# Side-chain changes in a minibinder against a Burkholderiales DUF72 domain-containing protein

Target sequence: MSIEVGTASWTDATLIKSGRFYPKGCTSAEARLRFYSSQFPMVEVDASYYAMPSAATSALWAERTPEHFTFNVKAFRLFTGHQTERKFFPPDIQPLLPQSDKRNLYYRDVPPDIIDEMWRRFFEAL

Starting binder: MIFLSISRPNNTFSIVLPPDASREELRDYRDEVMAAVREALARILGRIDVDDIRAYRTADGALIFYVTTSNGLRLVVRVDR

Structure prediction before any mutation:
Amino acid sequence: MSIEVGTASWTDATLIKSGRFYPKGCTSAEARLRFYSSQFPMVEVDASYYAMPSAATSALWAERTPEHFTFNVKAFRLFTGHQTERKFFPPDIQPLLPQSDKRNLYYRDVPPDIIDEMWRRFFEAL
Amino acid sequence: MIFLSISRPNNTFSIVLPPDASREELRDYRDEVMAAVREALARILGRIDVDDIRAYRTADGALIFYVTTSNGLRLVVRVDR
């Protein structure tokens, strides 16, 4: 049995505003991630709930953290079964979604081949 | 779902889906989770009260605990069995 602890995001407002965790001058996202990963073995990425990350972004995360550091990446909101506004889908996918007056879509509302493509993109980015 | 661990050359990436909470699993691991939380908080802010804990199970059998402190800090505890 192993137990790993981290925070929800390394740029969490409470973590930063405490003034007790990050050293003086540690203000860039890169500097903060490098420091954070020297103190904790894991972090949760919440931004992925709102927008799937790019492969370039995840490559930067890997570069800025030690070997064996763990990113717990939250699934994009559609994948969790939560309502997802059409505007949060990728722009090239938006015109392929079902025509409807409804602003919000659920997982089951999206055609299976589009769901498969969105999962493929999510995995490829990571 | 599902804890999907995606390994890159230097780091592990896991995809987290929030499944339904398990009250029995929360009860079984509460003391271990609280000990880990207190140790982590000592590095950040010193002693702070915990307001809420929610438990989730991954498809690969791990447990994820989301812990909210009284000052709004959010902690994540992963327990691999």
């Amino acid at each position: 049995m192993s137990i790993e602890v981290g925070t929800a995001s390394w740029t969490d407002a409470t973590l930063i505003k405490s003034g007790r965790f990050y050293p003086k001058g540690c203000t860039s996202a890169e500097a903060r991630l490098r420091f954070y990963s020297s103190q904790f073995p894991m972090v949760e990425v919440d931004a992925s709930y709102y927008a799937m990350p790019s492969a370039a972004t995840s490559a930067l995360w890997a570069e800025r953290t030690p070997e064996h550091f763990t990113f717990n990446v939250k699934a994009f909101r559609l994948f969790t079964g939560h309502q997802t506004e059409r505007k949060f889908f990728p722009p090239d996918i938006q015109p392929l979604l079902p025509q409807s007056d409804k602003r919000n879509l659920y997982y089951r509302d999206v055609p299976p081949d589009i769901i498969d493509e969105m999962w493929r993109r999510f995995f490829e980015a990571l | 779902m599902i804890f999907l661990s995606i390994s890159r050359p230097n780091n592990t990436f896991s995809i987290v889906l929030p499944p339904d909470a398990s009250r029995e699993e929360l009860r079984d691991y509460r003391d271990e989770v609280m000990a880990a939380v207190r140790e982590a908080l000592a590095r950040i802010l010193g002693r702070i009260d915990v307001d809420d804990i929610r438990a989730y199970r991954t498809a690969d059998g791990a447990l994820i605990f989301y812990v909210t402190t009284s000052n709004g800090l959010r902690l994540v505890v992963r327990v691999d069995r």

All structures and binding effects described here were predicted computationally, and none was measured.

## The helix and the flanking strands

Step 1 introduced I44V and V77K into the binder, which was then expected to bind much more weakly. Binder I44 had rested against target L15 and F40, and binder V77 against target V5. The variant could not be placed reliably on the target, so its contacts are unknown, although a charge beside a nonpolar partner is a plausible liability. The starting design remained the parent.

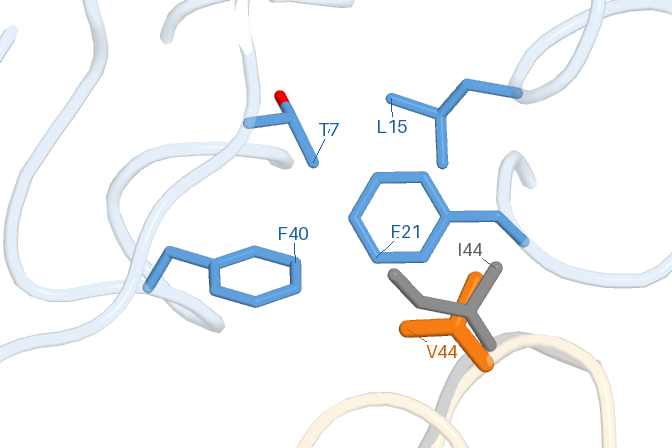
I44V near target L15, F21 and F40, with the old side chain gray, the new one orange and target residues blue. In every panel, a dashed line is a polar contact in that particular model; the text counts only contacts that most of the models share.

With Y29W and R74I in step 2, expected binding was essentially unchanged, and the parent was kept. Helix residue W29 still met target M1. In strand 5, I74 preserved the backbone hydrogen bonding to target A8 but gave up the salt bridge to target D46, suggesting that this charge pair was dispensable here.

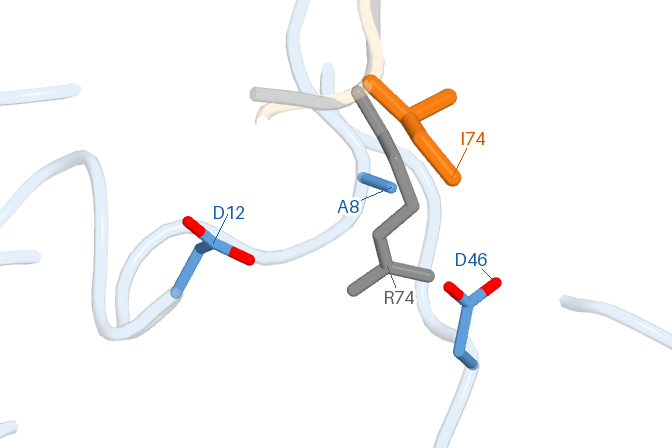
R74I beside target A8, D12 and D46.

Step 3 combined I15V with I44H and was expected to give a stronger binder. In strand 2, the smaller V15 kept target F123 but lost A75, F122 and L126. On the helix, H44 exchanged target L15 for F21 and Q39 while retaining F40. A flat, polar ring may suit these aromatic and amide neighbors, though neither change was tested alone. Both were carried into the new parent.

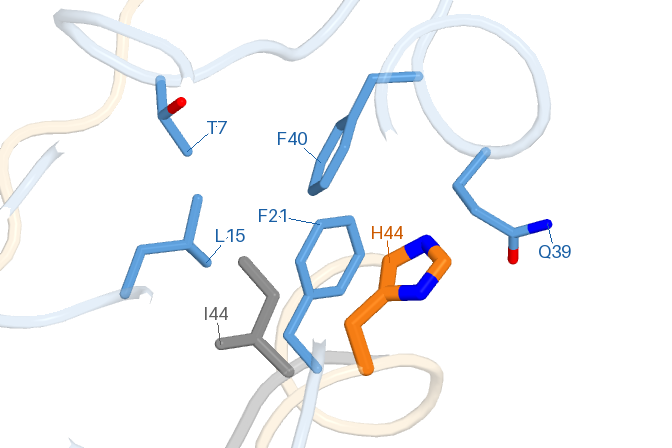
I44H among target L15, F21, Q39 and F40.

A weaker binder was expected from I6R, H44Q, S70R and D80N in step 4, and these were discarded. In strand 1, R6 left target L126 and hydrogen-bonded to the backbone of target F123, bringing a charge toward a hydrophobic patch. Binder Q44 kept the histidine's partners, loop residue R70 made no lasting contact, and N80 removed a like-charge approach to target E4. No single cause could be assigned.

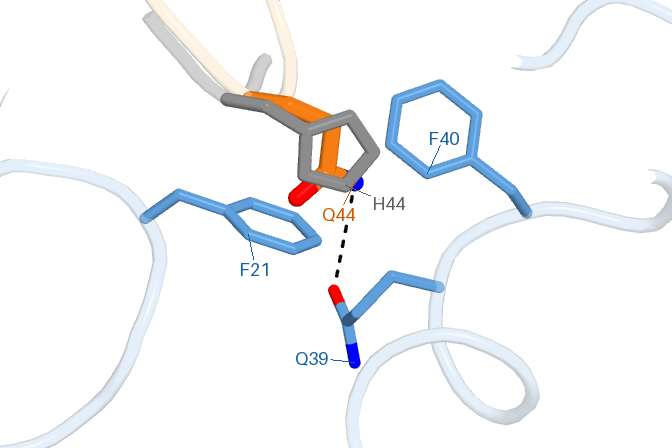
H44Q beside target F21, Q39 and F40.

Step 5, E32N with L45K, was expected to weaken binding greatly and was also set aside. Helix position 32 only skirted the target before and after. Binder L45, however, had lain against target L15 and formed a backbone hydrogen bond with target R20, whereas K45 merely grazed that arginine. Trading hydrophobic contact for a positive charge near another may explain the loss.

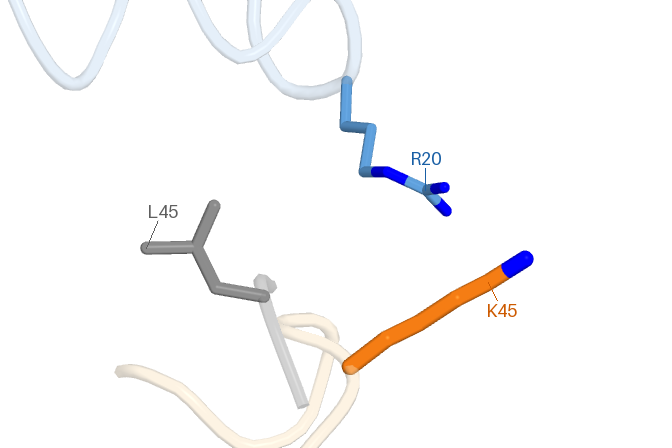
L45K near target R20, with the old binder superimposed on the new pose.

R57A and D80N, in step 6, left expected binding about level and were not adopted. Position 57 in strand 3 had no persistent target partner in either form. In strand 5, N80 kept the backbone pairing with target S2, added a hydrogen bond to it and relieved the like-charge approach to target E4, apparently to little effect.

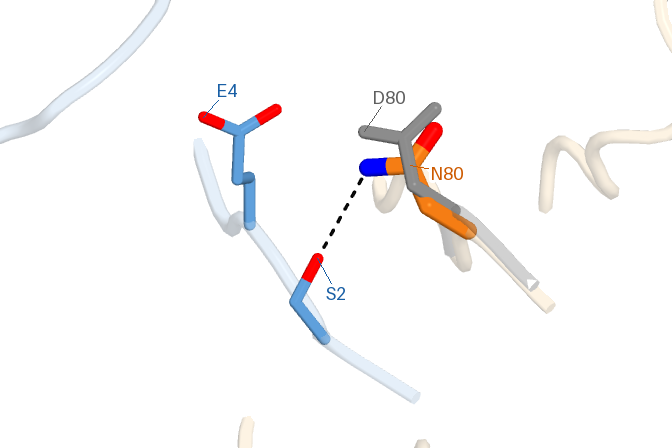
D80N beside target S2 and E4.

The step 7 variant, with A36L and L73V, was expected to bind more weakly than the parent, which stayed. Helix residue L36 made firmer contact with target I3 than alanine had. In strand 5, the shorter V73 retained target T14 but no longer reached L15, a loss that may have outweighed the added contact.

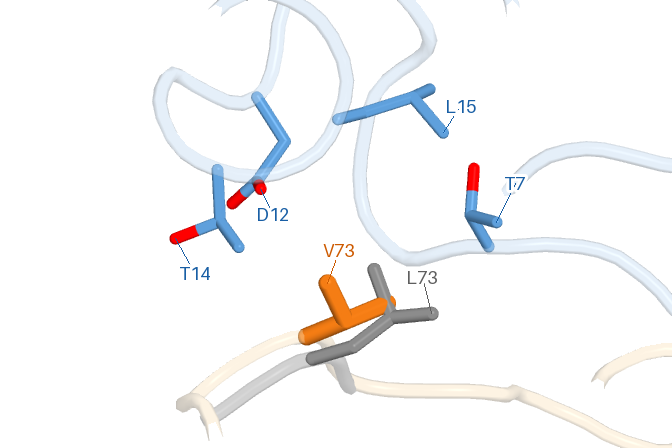
L73V near target D12, T14 and L15.

## Strand 1 and the opposite sheet edge

Step 8 brought S5F, S7W, N11Y and V79L, and a much stronger binder was expected. In strand 1, S5 had hydrogen-bonded to target N72, and S7 had only brushed the surface. Now F5 lay against target A75, W119, F122, F123 and L126, and W7 against target S58, W61, F71 and L126. Their backbones paired with target V73 and F71, respectively, a role that strand 2 had filled in the starting design.

Binder Y11 lost the asparagine's contact with target A62, while L79 in strand 5 still met target M1 and I3. Burial of the aromatic rings in a hydrophobic patch was the likeliest source of the gain, but the changes were not separated. All four passed into the new parent.

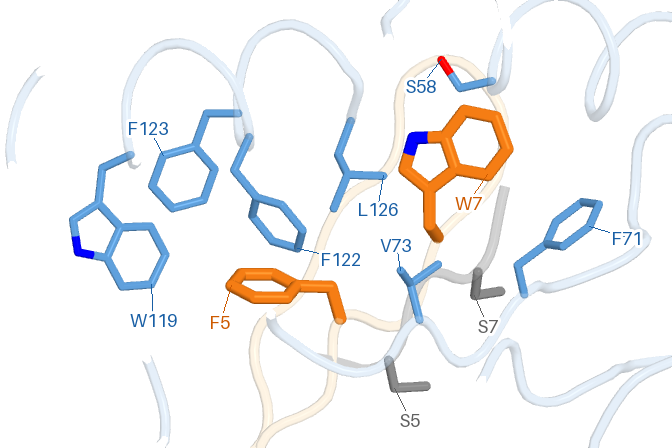
S5F and S7W against target F71, V73, W119, F122, F123 and L126.

P9K and L79V, in step 9, were expected to make a far weaker binder and were dropped. Loop residue P9 had rested on target A62, whereas K9 only skimmed target E67. Binder V79 kept the same partners as leucine, but binder W7 lost target S58 and binder A36 lost target I3, hinting at a looser fit on both sides.

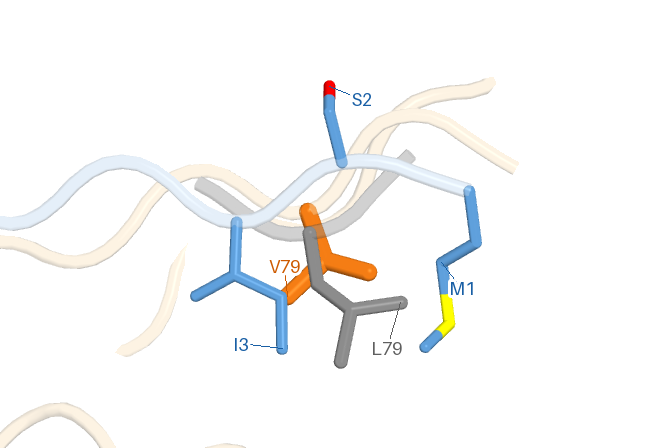
L79V beside target M1, S2 and I3.

Step 10 paired P9K with V16L and was expected to bind more weakly, so the parent stood. Binder K9 again made only glancing contact, and position 16 had no stable target partner either way. The shared change suggested that proline's rigidity or its fit against target A62 was useful. The steeper decline in step 9 pointed to an additional cost from L79V.

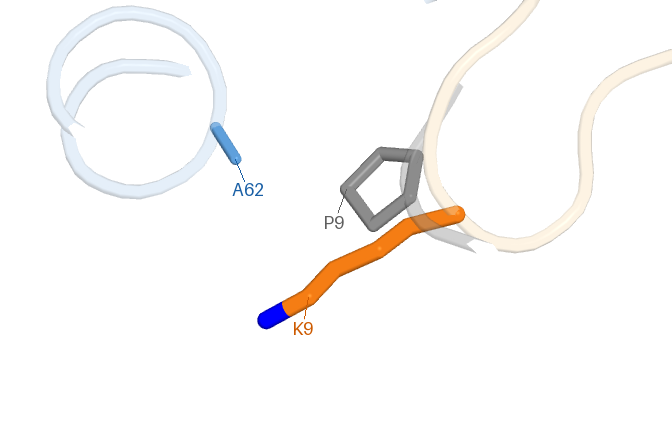
P9K near target A62.

Much weaker binding was expected after L4K, F5P, L73K and R74M in step 11, and none was retained. Binder K4 lost the leucine's contact with target K74, possibly through repulsion. Binder P5 gave up nearly the whole aromatic patch and the pairing with target V73; proline lacks the amide hydrogen that such pairing uses. In strand 5, K73 lost target L15 and M74 lost the salt bridge to target D46. The binder also shifted on the target.

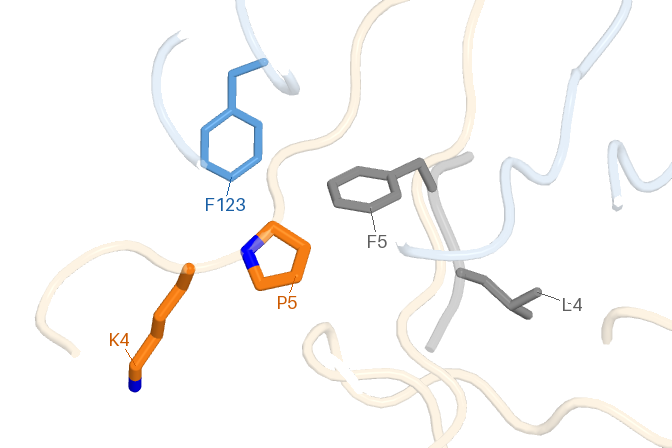
F5P and L4K near target F123, with the old binder superimposed on the new pose.

## The paired strands and their surroundings

Step 12 comprised R8F, L75I, R78K and L79Y, which were expected to weaken the binder sharply and were not kept. Binder F8 lost the arginine's light contact with target E67 to T70, and I75 held target T7 less closely than leucine had. Binder K78 and Y79 kept their predecessors' partners. Binder F3 and F5 lost their backbone bonds to target A75 and V73, suggesting that strand 1 had been dislodged.

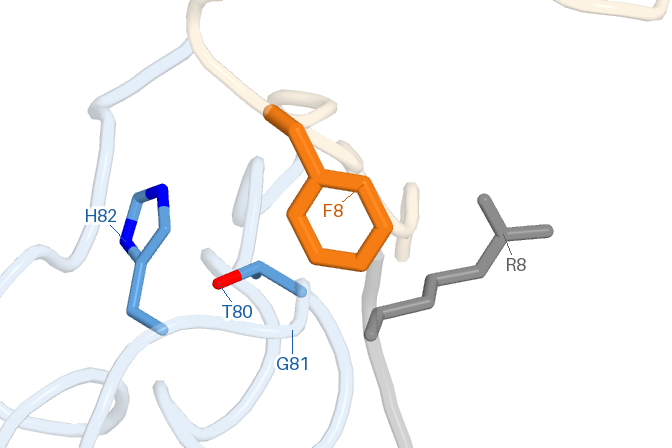
R8F with target T80, G81 and H82, the old binder being superimposed on the new pose.

For M1N, T12E, A36W and V76L in step 13, the expectation was again a much weaker binder, leaving the parent in place. Binder N1 lost target T80, and E12 lost a faint contact with target L126. Binder W36 reached target V5 as well as I3, while L76 kept target G6, M42 and E44. Bulk at position 36 may have disturbed the fit, as leucine there had also accompanied a decline, but this was not isolated.

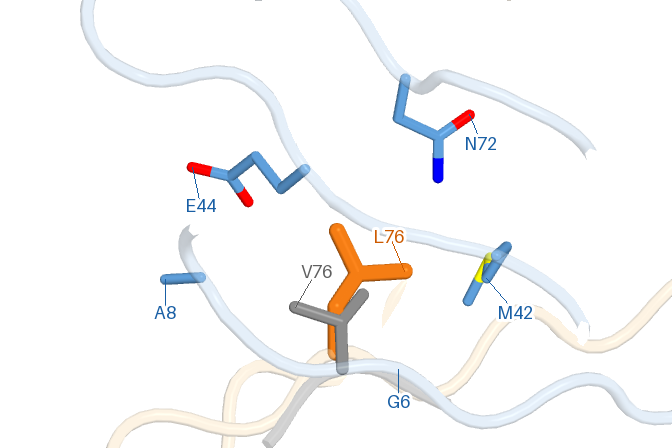
V76L beside target G6, M42 and E44.

In step 14, F5L, V37Q, R74Y and L79K gave a variant expected to bind far more weakly, and it went no further. Binder L5 kept its backbone pairing but lost target A75, W119 and L126, while K79 scarcely reached target M1 and I3. Binder Y74 forfeited the salt bridge to target D46, and helix position 37 remained marginal. Reduced hydrophobic contact on both strands was a reasonable explanation.

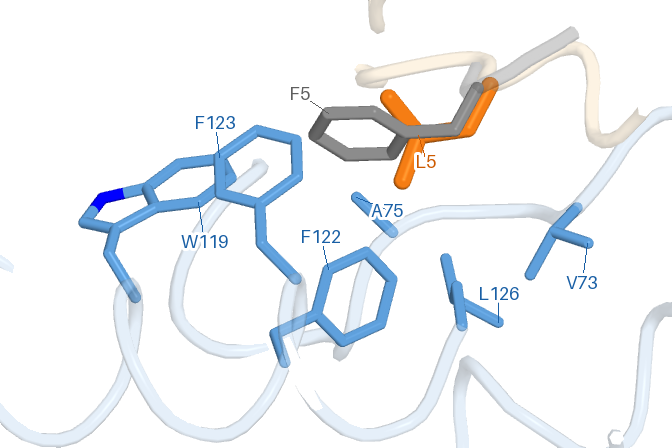
F5L among target V73, A75, W119, F122, F123 and L126.

Y11N and L17I, in step 15, made little difference to expected binding, and the parent was retained. Neither strand 2 position engaged the target steadily before or after. This reversal suggested that N11Y had contributed little in step 8.

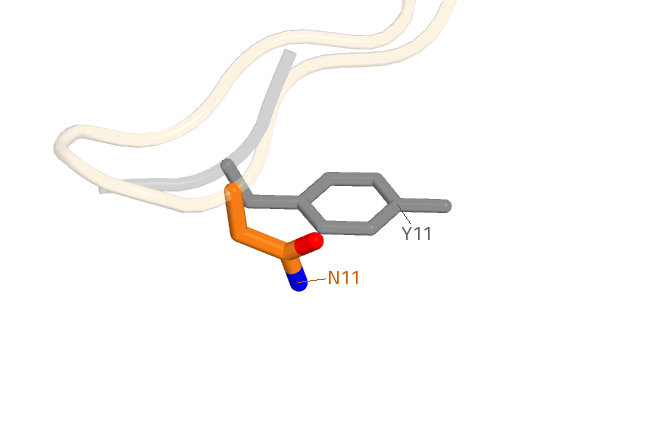
Y11N, with no target residue near enough to be drawn.

Step 16 introduced M1S, R8K, V76I and L79V; a weaker binder was expected, and the parent stayed. Binder S1 exchanged target T80 for a backbone hydrogen bond with H82, K8 settled against target T70, and I76 added target T7 and A8. Binder V79 kept its partners, but binder F5 lost target L126 and binder A36 lost target I3. The new contacts apparently did not compensate.

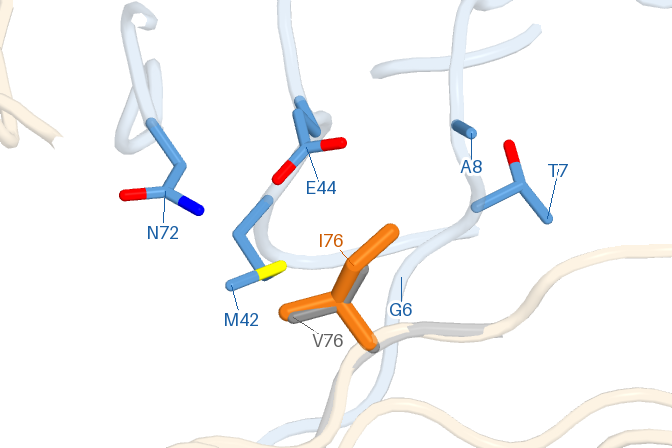
V76I among target G6, T7, A8, M42 and E44.

## The complete interface

The best design came from step 8 and carried S5F, S7W, N11Y, I15V, I44H and V79L. It was expected to be a much stronger binder than the starting design, and its interface was predicted with confidence.

Final binder: MIFLFIWRPNYTFSVVLPPDASREELRDYRDEVMAAVREALARHLGRIDVDDIRAYRTADGALIFYVTTSNGLRLVVRLDR

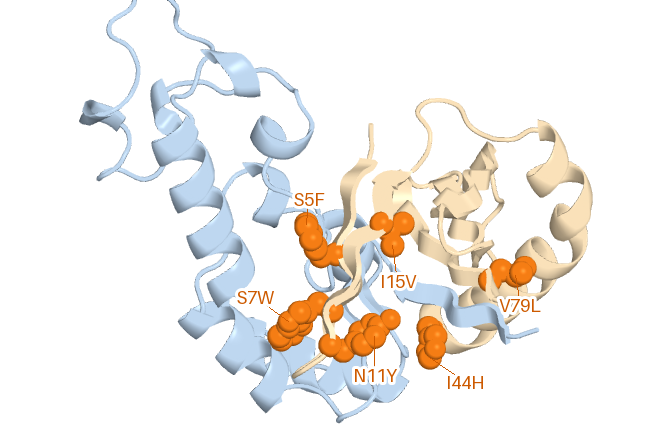
The final complex, with the target pale blue, the binder pale orange and side chains that differ from the start as orange spheres.

The predictions favored a binder that paired with both exposed target strands: strand 1 along target F71 to A75, and strand 5 along target S2 to A8. Large aromatics at binder positions 5 and 7 covered the patch formed by target W61, F71, W119, F122, F123 and L126, with P9 resting on target A62. On the other side, the favored design placed H44 beside target F21 and F40, L45 and L73 against target L15, V77 against target V5, and L79 against target M1 and I3.

Although the evidence came from combined changes, the predictions argued against proline or a smaller side chain at binder position 5, lysine at 9 or at the hydrophobic positions 4, 45, 73, 77 and 79, shortening L73 or L79, and enlarging A36. Binder positions 11, 17, 57 and 80 appeared more tolerant.